Researcher: A phenylalanine, with a tyrosine beside it on the same helix, marks our site on bacterial 3-dehydroquinate dehydratase. The binder is an antibody Fv.

The target sequence is: MKILVINGPNLNMLGKREPHIYGNATLDDLISFIKDTFRENFEIEFFQSNHEGEIIDKLHEASDIFDGVVINPGAFSHYSYAIYDAIKSININCVEVHISNIHQRQEEFRKKSVTAGACIGQISGFGFYGYILAINALVNSI

The starting design is: VH: EVQLVESGGGLVQPGGSLRLSCAASGFDSSYYNMSWVRQAPGKGPEWVANIGTDGNNKHYVDSVKGRFTISRDNAKNSLYLQMNSLRAEDTAVYYCARIEYYFGYLDYWGQGTLVTVSS VL: DIQMTQSPSSLSASVGDRVTVTCRASEFVYNSVNWYQQKPGKAPKVLIYAAKRLQSGVPSRFSGSGSGTDFTLTISSLQPEDFATYYCQQNNLHRFTFGQGTKLEIK

Structure prediction before any mutation:
Amino acid sequence: MKILVINGPNLNMLGKREPHIYGNATLDDLISFIKDTFRENFEIEFFQSNHEGEIIDKLHEASDIFDGVVINPGAFSHYSYAIYDAIKSININCVEVHISNIHQRQEEFRKKSVTAGACIGQISGFGFYGYILAINALVNSI
Amino acid sequence: EVQLVESGGGLVQPGGSLRLSCAASGFDSSYYNMSWVRQAPGKGPEWVANIGTDGNNKHYVDSVKGRFTISRDNAKNSLYLQMNSLRAEDTAVYYCARIEYYFGYLDYWGQGTLVTVSS
Amino acid sequence: DIQMTQSPSSLSASVGDRVTVTCRASEFVYNSVNWYQQKPGKAPKVLIYAAKRLQSGVPSRFSGSGSGTDFTLTISSLQPEDFATYYCQQNNLHRFTFGQGTKLEIK
């Protein structure tokens, strides 16, 4: 079982931007938390990009390499039909994840995910545990 | 400095009502899920309720469903617990607590407010 | 709801001792277990989160281990300020439950 975890734009800035609001946890803390949780049970690869095209290329590559994808598209979730199409084009299941519950945000456009419809499901509002839940959902759906 | 200050506790008869308040300071509470936790005398903590950041996503322990309502006012940086149809077993110290953003543990607690339900 | 069962319910120990407290979840909770310390008349204070991660400002003599259903809090060398009650807590899926507590007393 081989799983790809994709983190979209600005997720490399966890723990750096507004730590007085969000605290100090970093992308490396997320990666280590996921690895600690699953240890040797799965092979998990991590990818982060701020570039829409790089995420699309990684998704295209994934269908030959991985059994499932967990994706946090960041802000691209709200408007990237290109990522939607990329997810639809591959033959492996994708689960979308958001750290916060995007449906509780103030701005209407930030509540919407255009990419979630291409995924087998969305997990939103469970912090870093959302990634754990997403991986478990893929394992049970494969 | 993060602070949570509960108020509104007191003595109330069974079947009565009480409204608890929690004033947050040192952080913007609108970014955090929030919790009420109670502790009966001589017992461990018991989770009571959680509320999401916009005030709509609420969860309760079964023993208080239909009687207690958690709410928040993000403009006032405040959290509330409306307690109706109070019972003797609701007697406890009630803590307001912040749910940490990434891992979901209770990283800051108030000092609590005592609710006593007695004839 | 997921029940959290702590063992032992109390124990006596001396300063300098190594102490272990265990916690078992009735269902699989991944790493969603936290440990709190409570002293009389005070609110609980988090020591360990996500099974093994040390909260900022907590001494390194505290450690956590386990995953799934079986979890352990260890104090490597007891200090006088460590005599308190310890609680485990699961936070899986927004319905939190606490263990019944382990009271650590001076021998």

Modeller: That pair is Phe128 and Tyr129. Numbering runs sequentially along each chain; antibody residues carry VH or VL, and all others belong to the target. Every structure and outcome here is a model's prediction, plausible but untested by experiment.

Researcher: Is binding better after VL R53G, in CDR-L2, or not?

Modeller: Not. It's predicted to be far worse. VL Arg53 hydrogen-bonds to the target's Ser32, whereas glycine holds no lasting contact. Neighbouring VL Lys52 also loses its packing and salt bridge with Asp36, though VH Tyr102 picks up Gly23. Glycine may both remove a polar contact and loosen the loop. We keep the starting design.

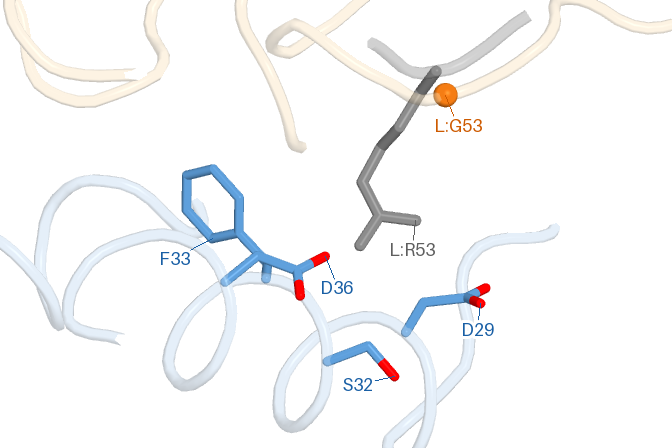
VL R53G near target Asp29, Ser32, Phe33 and Asp36, with the old side chain gray, the new one orange and target residues blue. In every panel, a dashed line is a polar contact in that particular model; a bond that most other predictions lack is treated as absent in the text.

Researcher: Does the VL L93G variant, in CDR-L3, outperform the best design so far?

Modeller: No, it's expected to underperform badly. VL Leu93 rests against Phe126 and Leu133, a greasy patch well suited to leucine. With glycine, the model finds no reliable bound arrangement, which suggests that covering this patch helps seat the antibody. The leucine stays.

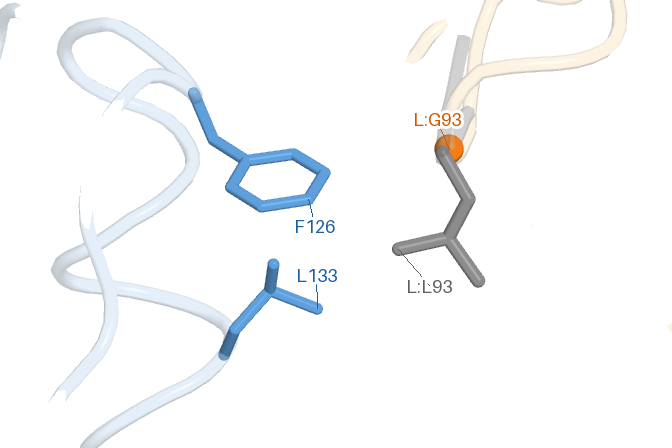
VL L93G beside target Phe126 and Leu133.

Researcher: VH F103V, in CDR-H3: good idea or bad idea for binding?

Modeller: Bad idea; predicted binding drops sharply. VH Phe103 nestles against Phe33 and Phe128, an aromatic ring among aromatic rings. With valine, the complex can't be placed with confidence. Valine is hydrophobic too, but probably too short to span that space, so the phenylalanine remains.

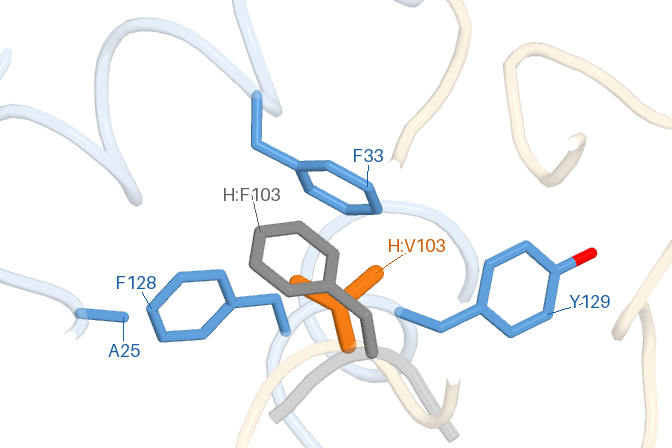
VH F103V with target Ala25, Phe33, Phe128 and Tyr129.

Researcher: What's the binding verdict on VL K52P, in CDR-L2?

Modeller: Indifferent: no real change is predicted. Proline gives up the lysine's packing and salt bridge with Asp36, and VL Asn31 loses its hydrogen bond to Thr37. Meanwhile, VL Ser32 gains a hydrogen bond to Tyr129 and VL Arg53 settles against Phe33. These may offset the losses, or the salt bridge may simply be worth little. The edit isn't carried forward.

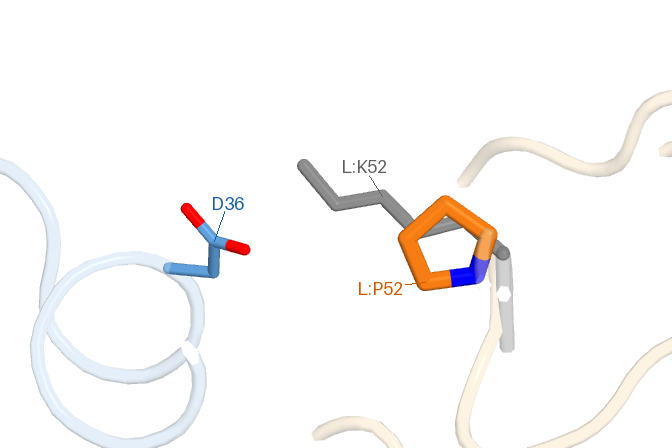
VL K52P beside target Asp36.

Researcher: Is binding better after VH Y102Q, in CDR-H3?

Modeller: Better, yes, by the prediction. The tyrosine lies against Leu14, Tyr22, Ala25, Ile99 and Phe128. Glutamine lets go of Leu14 and Ile99, adds Gly23, and hydrogen-bonds to the backbone of Tyr22, Asn24 and Ala25. The backbone-to-backbone bond with Phe128 survives.

An amide can both donate and accept hydrogen bonds, which probably suits this stretch of exposed backbone better than a bulky ring. Nearby, VH Tyr32 gains a bond to the His20 backbone, and VH Phe103 adds Ala25 and Tyr129. This becomes the best design so far.

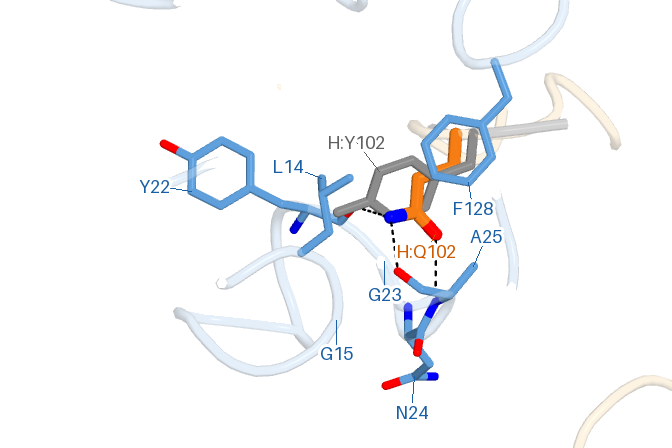
VH Y102Q among target Leu14, Tyr22, Gly23, Asn24, Ala25 and Phe128.

Researcher: Does VH Y31L, in CDR-H1, outperform that design?

Modeller: No, it underperforms in the model. VH Tyr31 covers both Ile21 and Tyr22, while leucine reaches only Ile21. Across the interface, VL Leu93 also slips off Phe126. The broad ring seems better able to cover both residues, and we keep it.

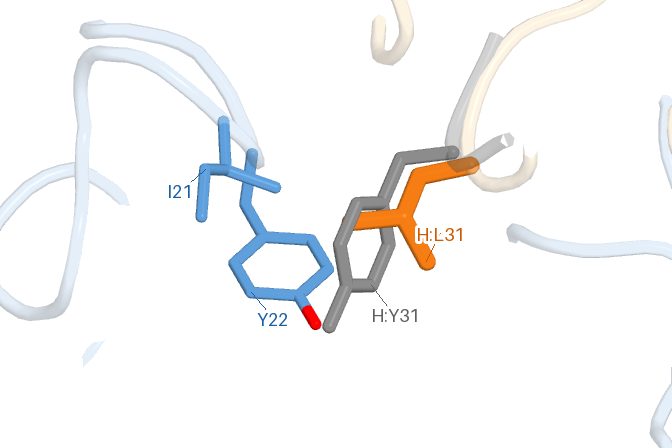
VH Y31L beside target Ile21 and Tyr22.

Researcher: VL S32A, in CDR-L1: good idea or bad idea?

Modeller: Good idea; computed affinity rises. Serine and alanine both sit against Tyr129, so the contacts alone don't explain the gain. Possibly a small nonpolar group suits that ring better than a hydroxyl, which is costly to bury without a partner. The alanine joins VH Gln102 in the best design so far.

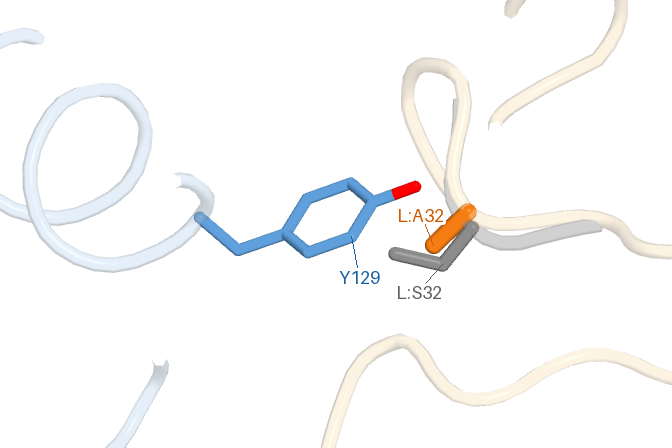
VL S32A beside target Tyr129.

Researcher: What's the verdict on VH F103M, in CDR-H3?

Modeller: Unfavorable: much weaker predicted binding. By now VH Phe103 touches Ala25, Phe33, Phe128 and Tyr129. Methionine keeps Phe33 and Phe128 but misses the other two. Taken with the valine variant, this suggests the pocket needs the breadth and rigidity of a ring as well as a hydrophobic surface. Phenylalanine stays.

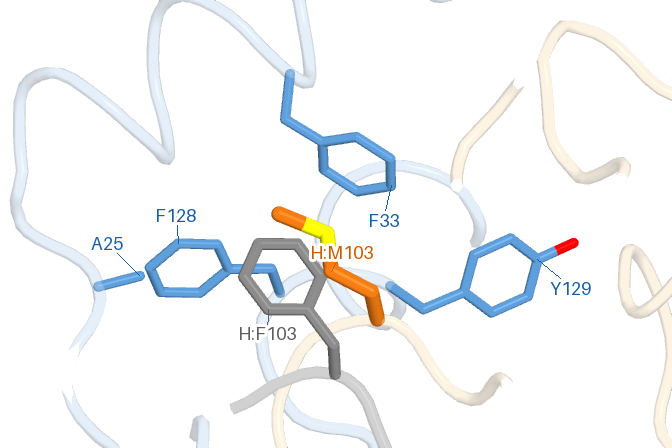
VH F103M with target Ala25, Phe33, Phe128 and Tyr129.

Researcher: Is binding better after VH Y101F, also in CDR-H3, or not?

Modeller: Not. It's modelled as worse. Both rings lie against Tyr22, Ile99 and Ser100, so the contacts offer no explanation. The missing hydroxyl might help the residue tolerate partial exposure to water, but that is conjecture. We retain the tyrosine.

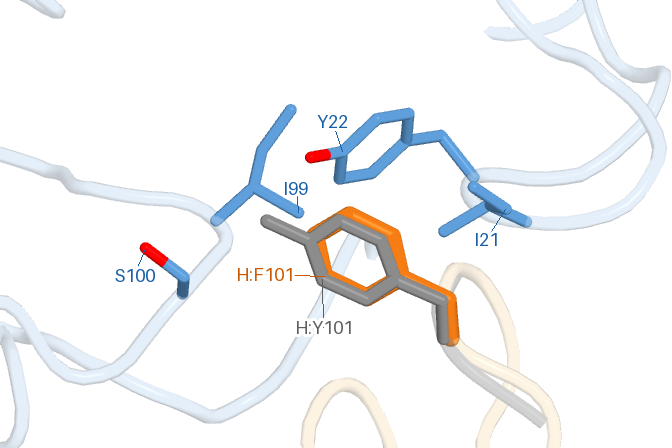
VH Y101F near target Ile21, Tyr22, Ile99 and Ser100.

Researcher: Does the VH Y32D variant, in CDR-H1, outperform the best design so far?

Modeller: No, it's predicted to bind less well. VH Tyr32 leans on Ile21 and hydrogen-bonds to the backbone of His20 and Ile21. Aspartate only grazes Ile21, and VH Tyr31 loses Tyr22. VH Arg98 picks up a bond to the His20 backbone, apparently too little to compensate. A short, charged side chain likely can't supply tyrosine's reach or its packing surface, so the edit is dropped.

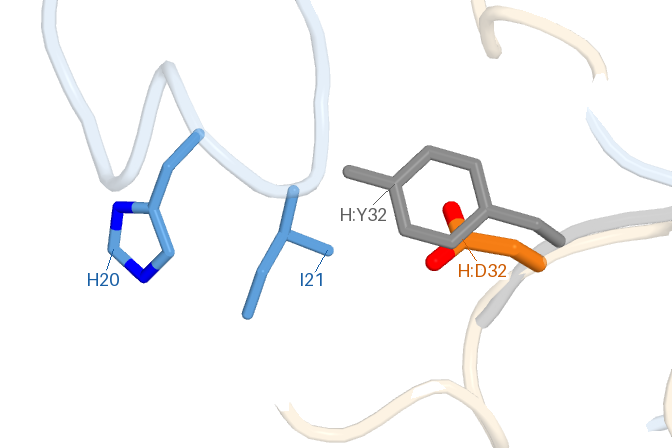
VH Y32D beside target His20 and Ile21.

Researcher: VL R53V, in CDR-L2: good or bad for binding?

Modeller: Bad; expected binding falls. In the best design so far, VL Arg53 forms a salt bridge with Asp29. Valine makes no lasting contact, and VH Phe103 loses Ala25. Like glycine, valine lacks the length and charge to reach the target's polar side chains here, which may explain both setbacks. Arginine stays.

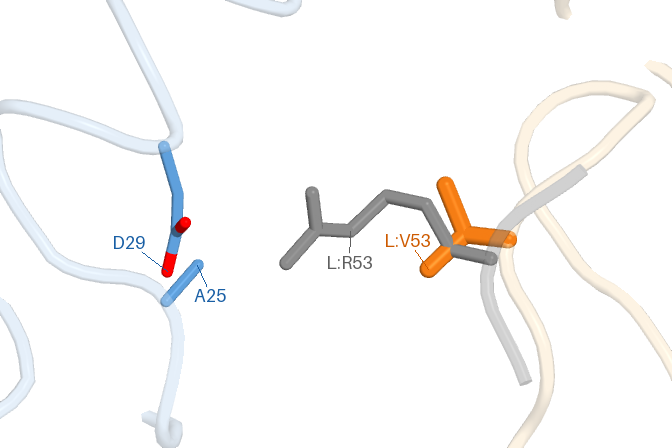
VL R53V near target Ala25 and Asp29.

Researcher: What's the binding verdict on VL A32W, in CDR-L1?

Modeller: Unfavorable: far weaker in the prediction. Tryptophan actually touches more than alanine does, adding Ile132 and Leu133 to Tyr129, but VL Asn31 loses its backbone hydrogen bond to Tyr129. The large ring probably crowds a spot where the loop must lie close to the helix. Extra contacts needn't mean a better fit, and we keep alanine.

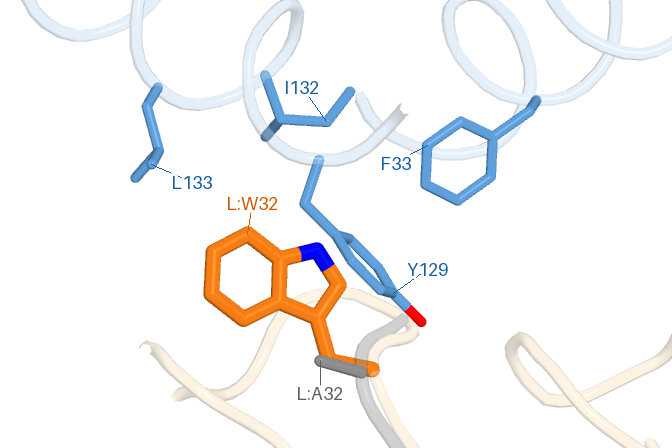
VL A32W with target Phe33, Tyr129, Ile132 and Leu133.

Researcher: Is binding better after VH N57L, in CDR-H2?

Modeller: Not better; it's predicted to be about the same. Asparagine and leucine both merely brush Asn101 and Gln104. VL His94 gains a hydrogen bond to the Gly125 backbone, with no evident benefit. This position seems too peripheral for the swap to matter, and the asparagine remains.

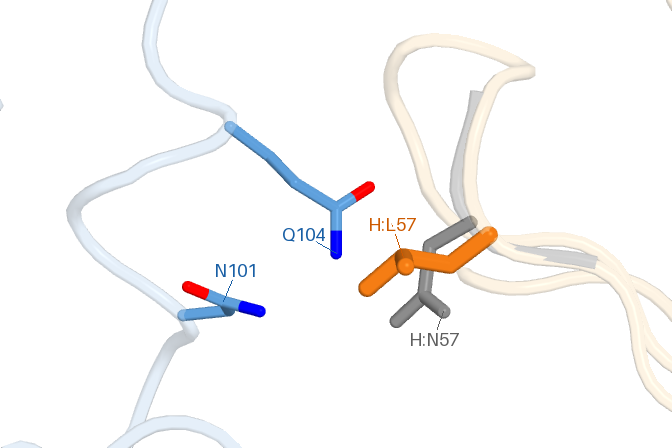
VH N57L near target Asn101 and Gln104.

Researcher: Does VL Y30L, in CDR-L1, outperform the best design so far?

Modeller: No, its computed binding is weaker. VL Tyr30 lies against Ile132 and Asn136 and hydrogen-bonds to the latter. Leucine keeps only Ile132. Tyrosine's ring and polar tip seem to match this half-greasy, half-polar part of the helix, so it stays.

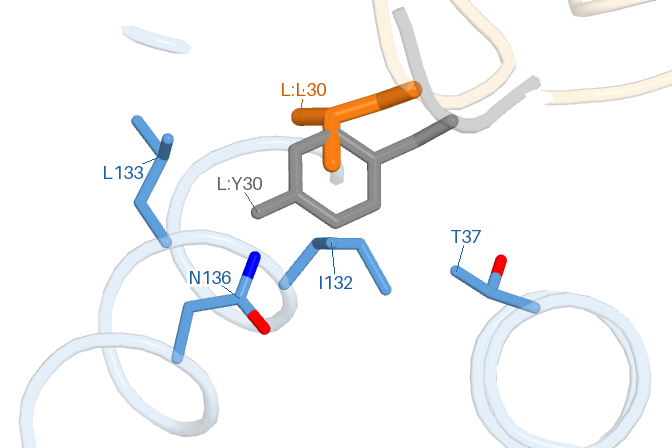
VL Y30L with target Thr37, Ile132, Leu133 and Asn136.

Researcher: VH G104L, in CDR-H3: good idea or bad idea?

Modeller: Good idea; predicted affinity rises. Glycine has no lasting target contact, whereas leucine reaches Phe126, already flanked by VL Leu93 and VL His94. Covering more of that ring plausibly accounts for the gain. VL Asn31 picks up Phe33 but loses its backbone bond to Tyr129, so losing that bond is unlikely to be the whole story for the tryptophan variant. The leucine is carried forward.

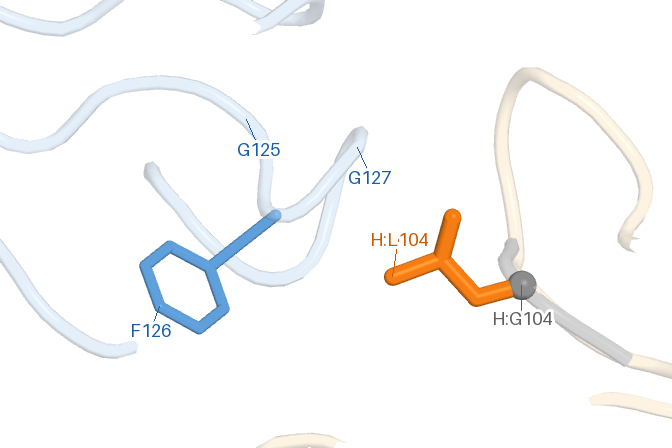
VH G104L beside target Gly125, Phe126 and Gly127.

Researcher: Which design is best overall?

Modeller: The one combining VH Y102Q, VH G104L and VL S32A. It is predicted to bind far better than the start, and the model is confident of its interface.

Its sequence is: VH: EVQLVESGGGLVQPGGSLRLSCAASGFDSSYYNMSWVRQAPGKGPEWVANIGTDGNNKHYVDSVKGRFTISRDNAKNSLYLQMNSLRAEDTAVYYCARIEYQFLYLDYWGQGTLVTVSS VL: DIQMTQSPSSLSASVGDRVTVTCRASEFVYNAVNWYQQKPGKAPKVLIYAAKRLQSGVPSRFSGSGSGTDFTLTISSLQPEDFATYYCQQNNLHRFTFGQGTKLEIK

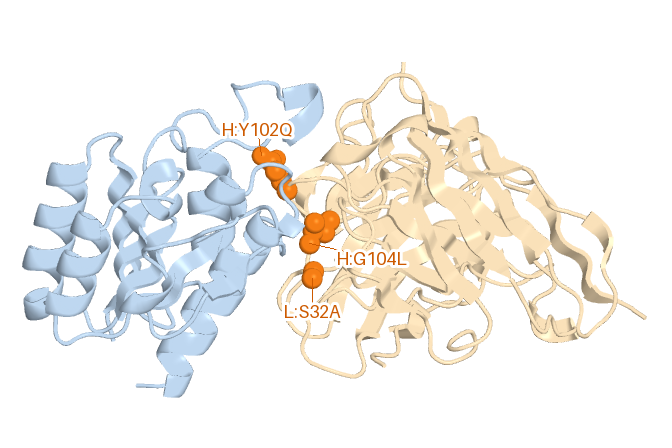
The whole final complex, with the target pale blue, the binder pale orange and side chains that differ from the start as orange spheres.

Researcher: So what does this target want from a binder?

Modeller: The predictions favor a well-fitted hydrophobic core: an aromatic ring at VH Phe103 among Phe33, Phe128 and Tyr129, with VL Leu93 and VH Leu104 covering Phe126. Against Tyr129, they favor something small and nonpolar, as in VL Ala32.

Around that core, they favor an amide at VH Gln102 for the backbone from Tyr22 to Ala25, and a long, positive side chain at VL Arg53 for Asp29. Tyrosines do better than the replacements tried at VH Tyr31, VH Tyr32 and VH Tyr101, around Ile21 and Tyr22, and at VL Tyr30, by Ile132 and Asn136. VL Lys52 and VH Asn57 each tolerate the one substitution tried.

By these predictions, the things to avoid are replacing the central phenylalanine with an aliphatic side chain, stripping VL Leu93 or VL Arg53 down to glycine, giving up the tyrosines' rings or hydroxyls, and forcing bulk against Tyr129.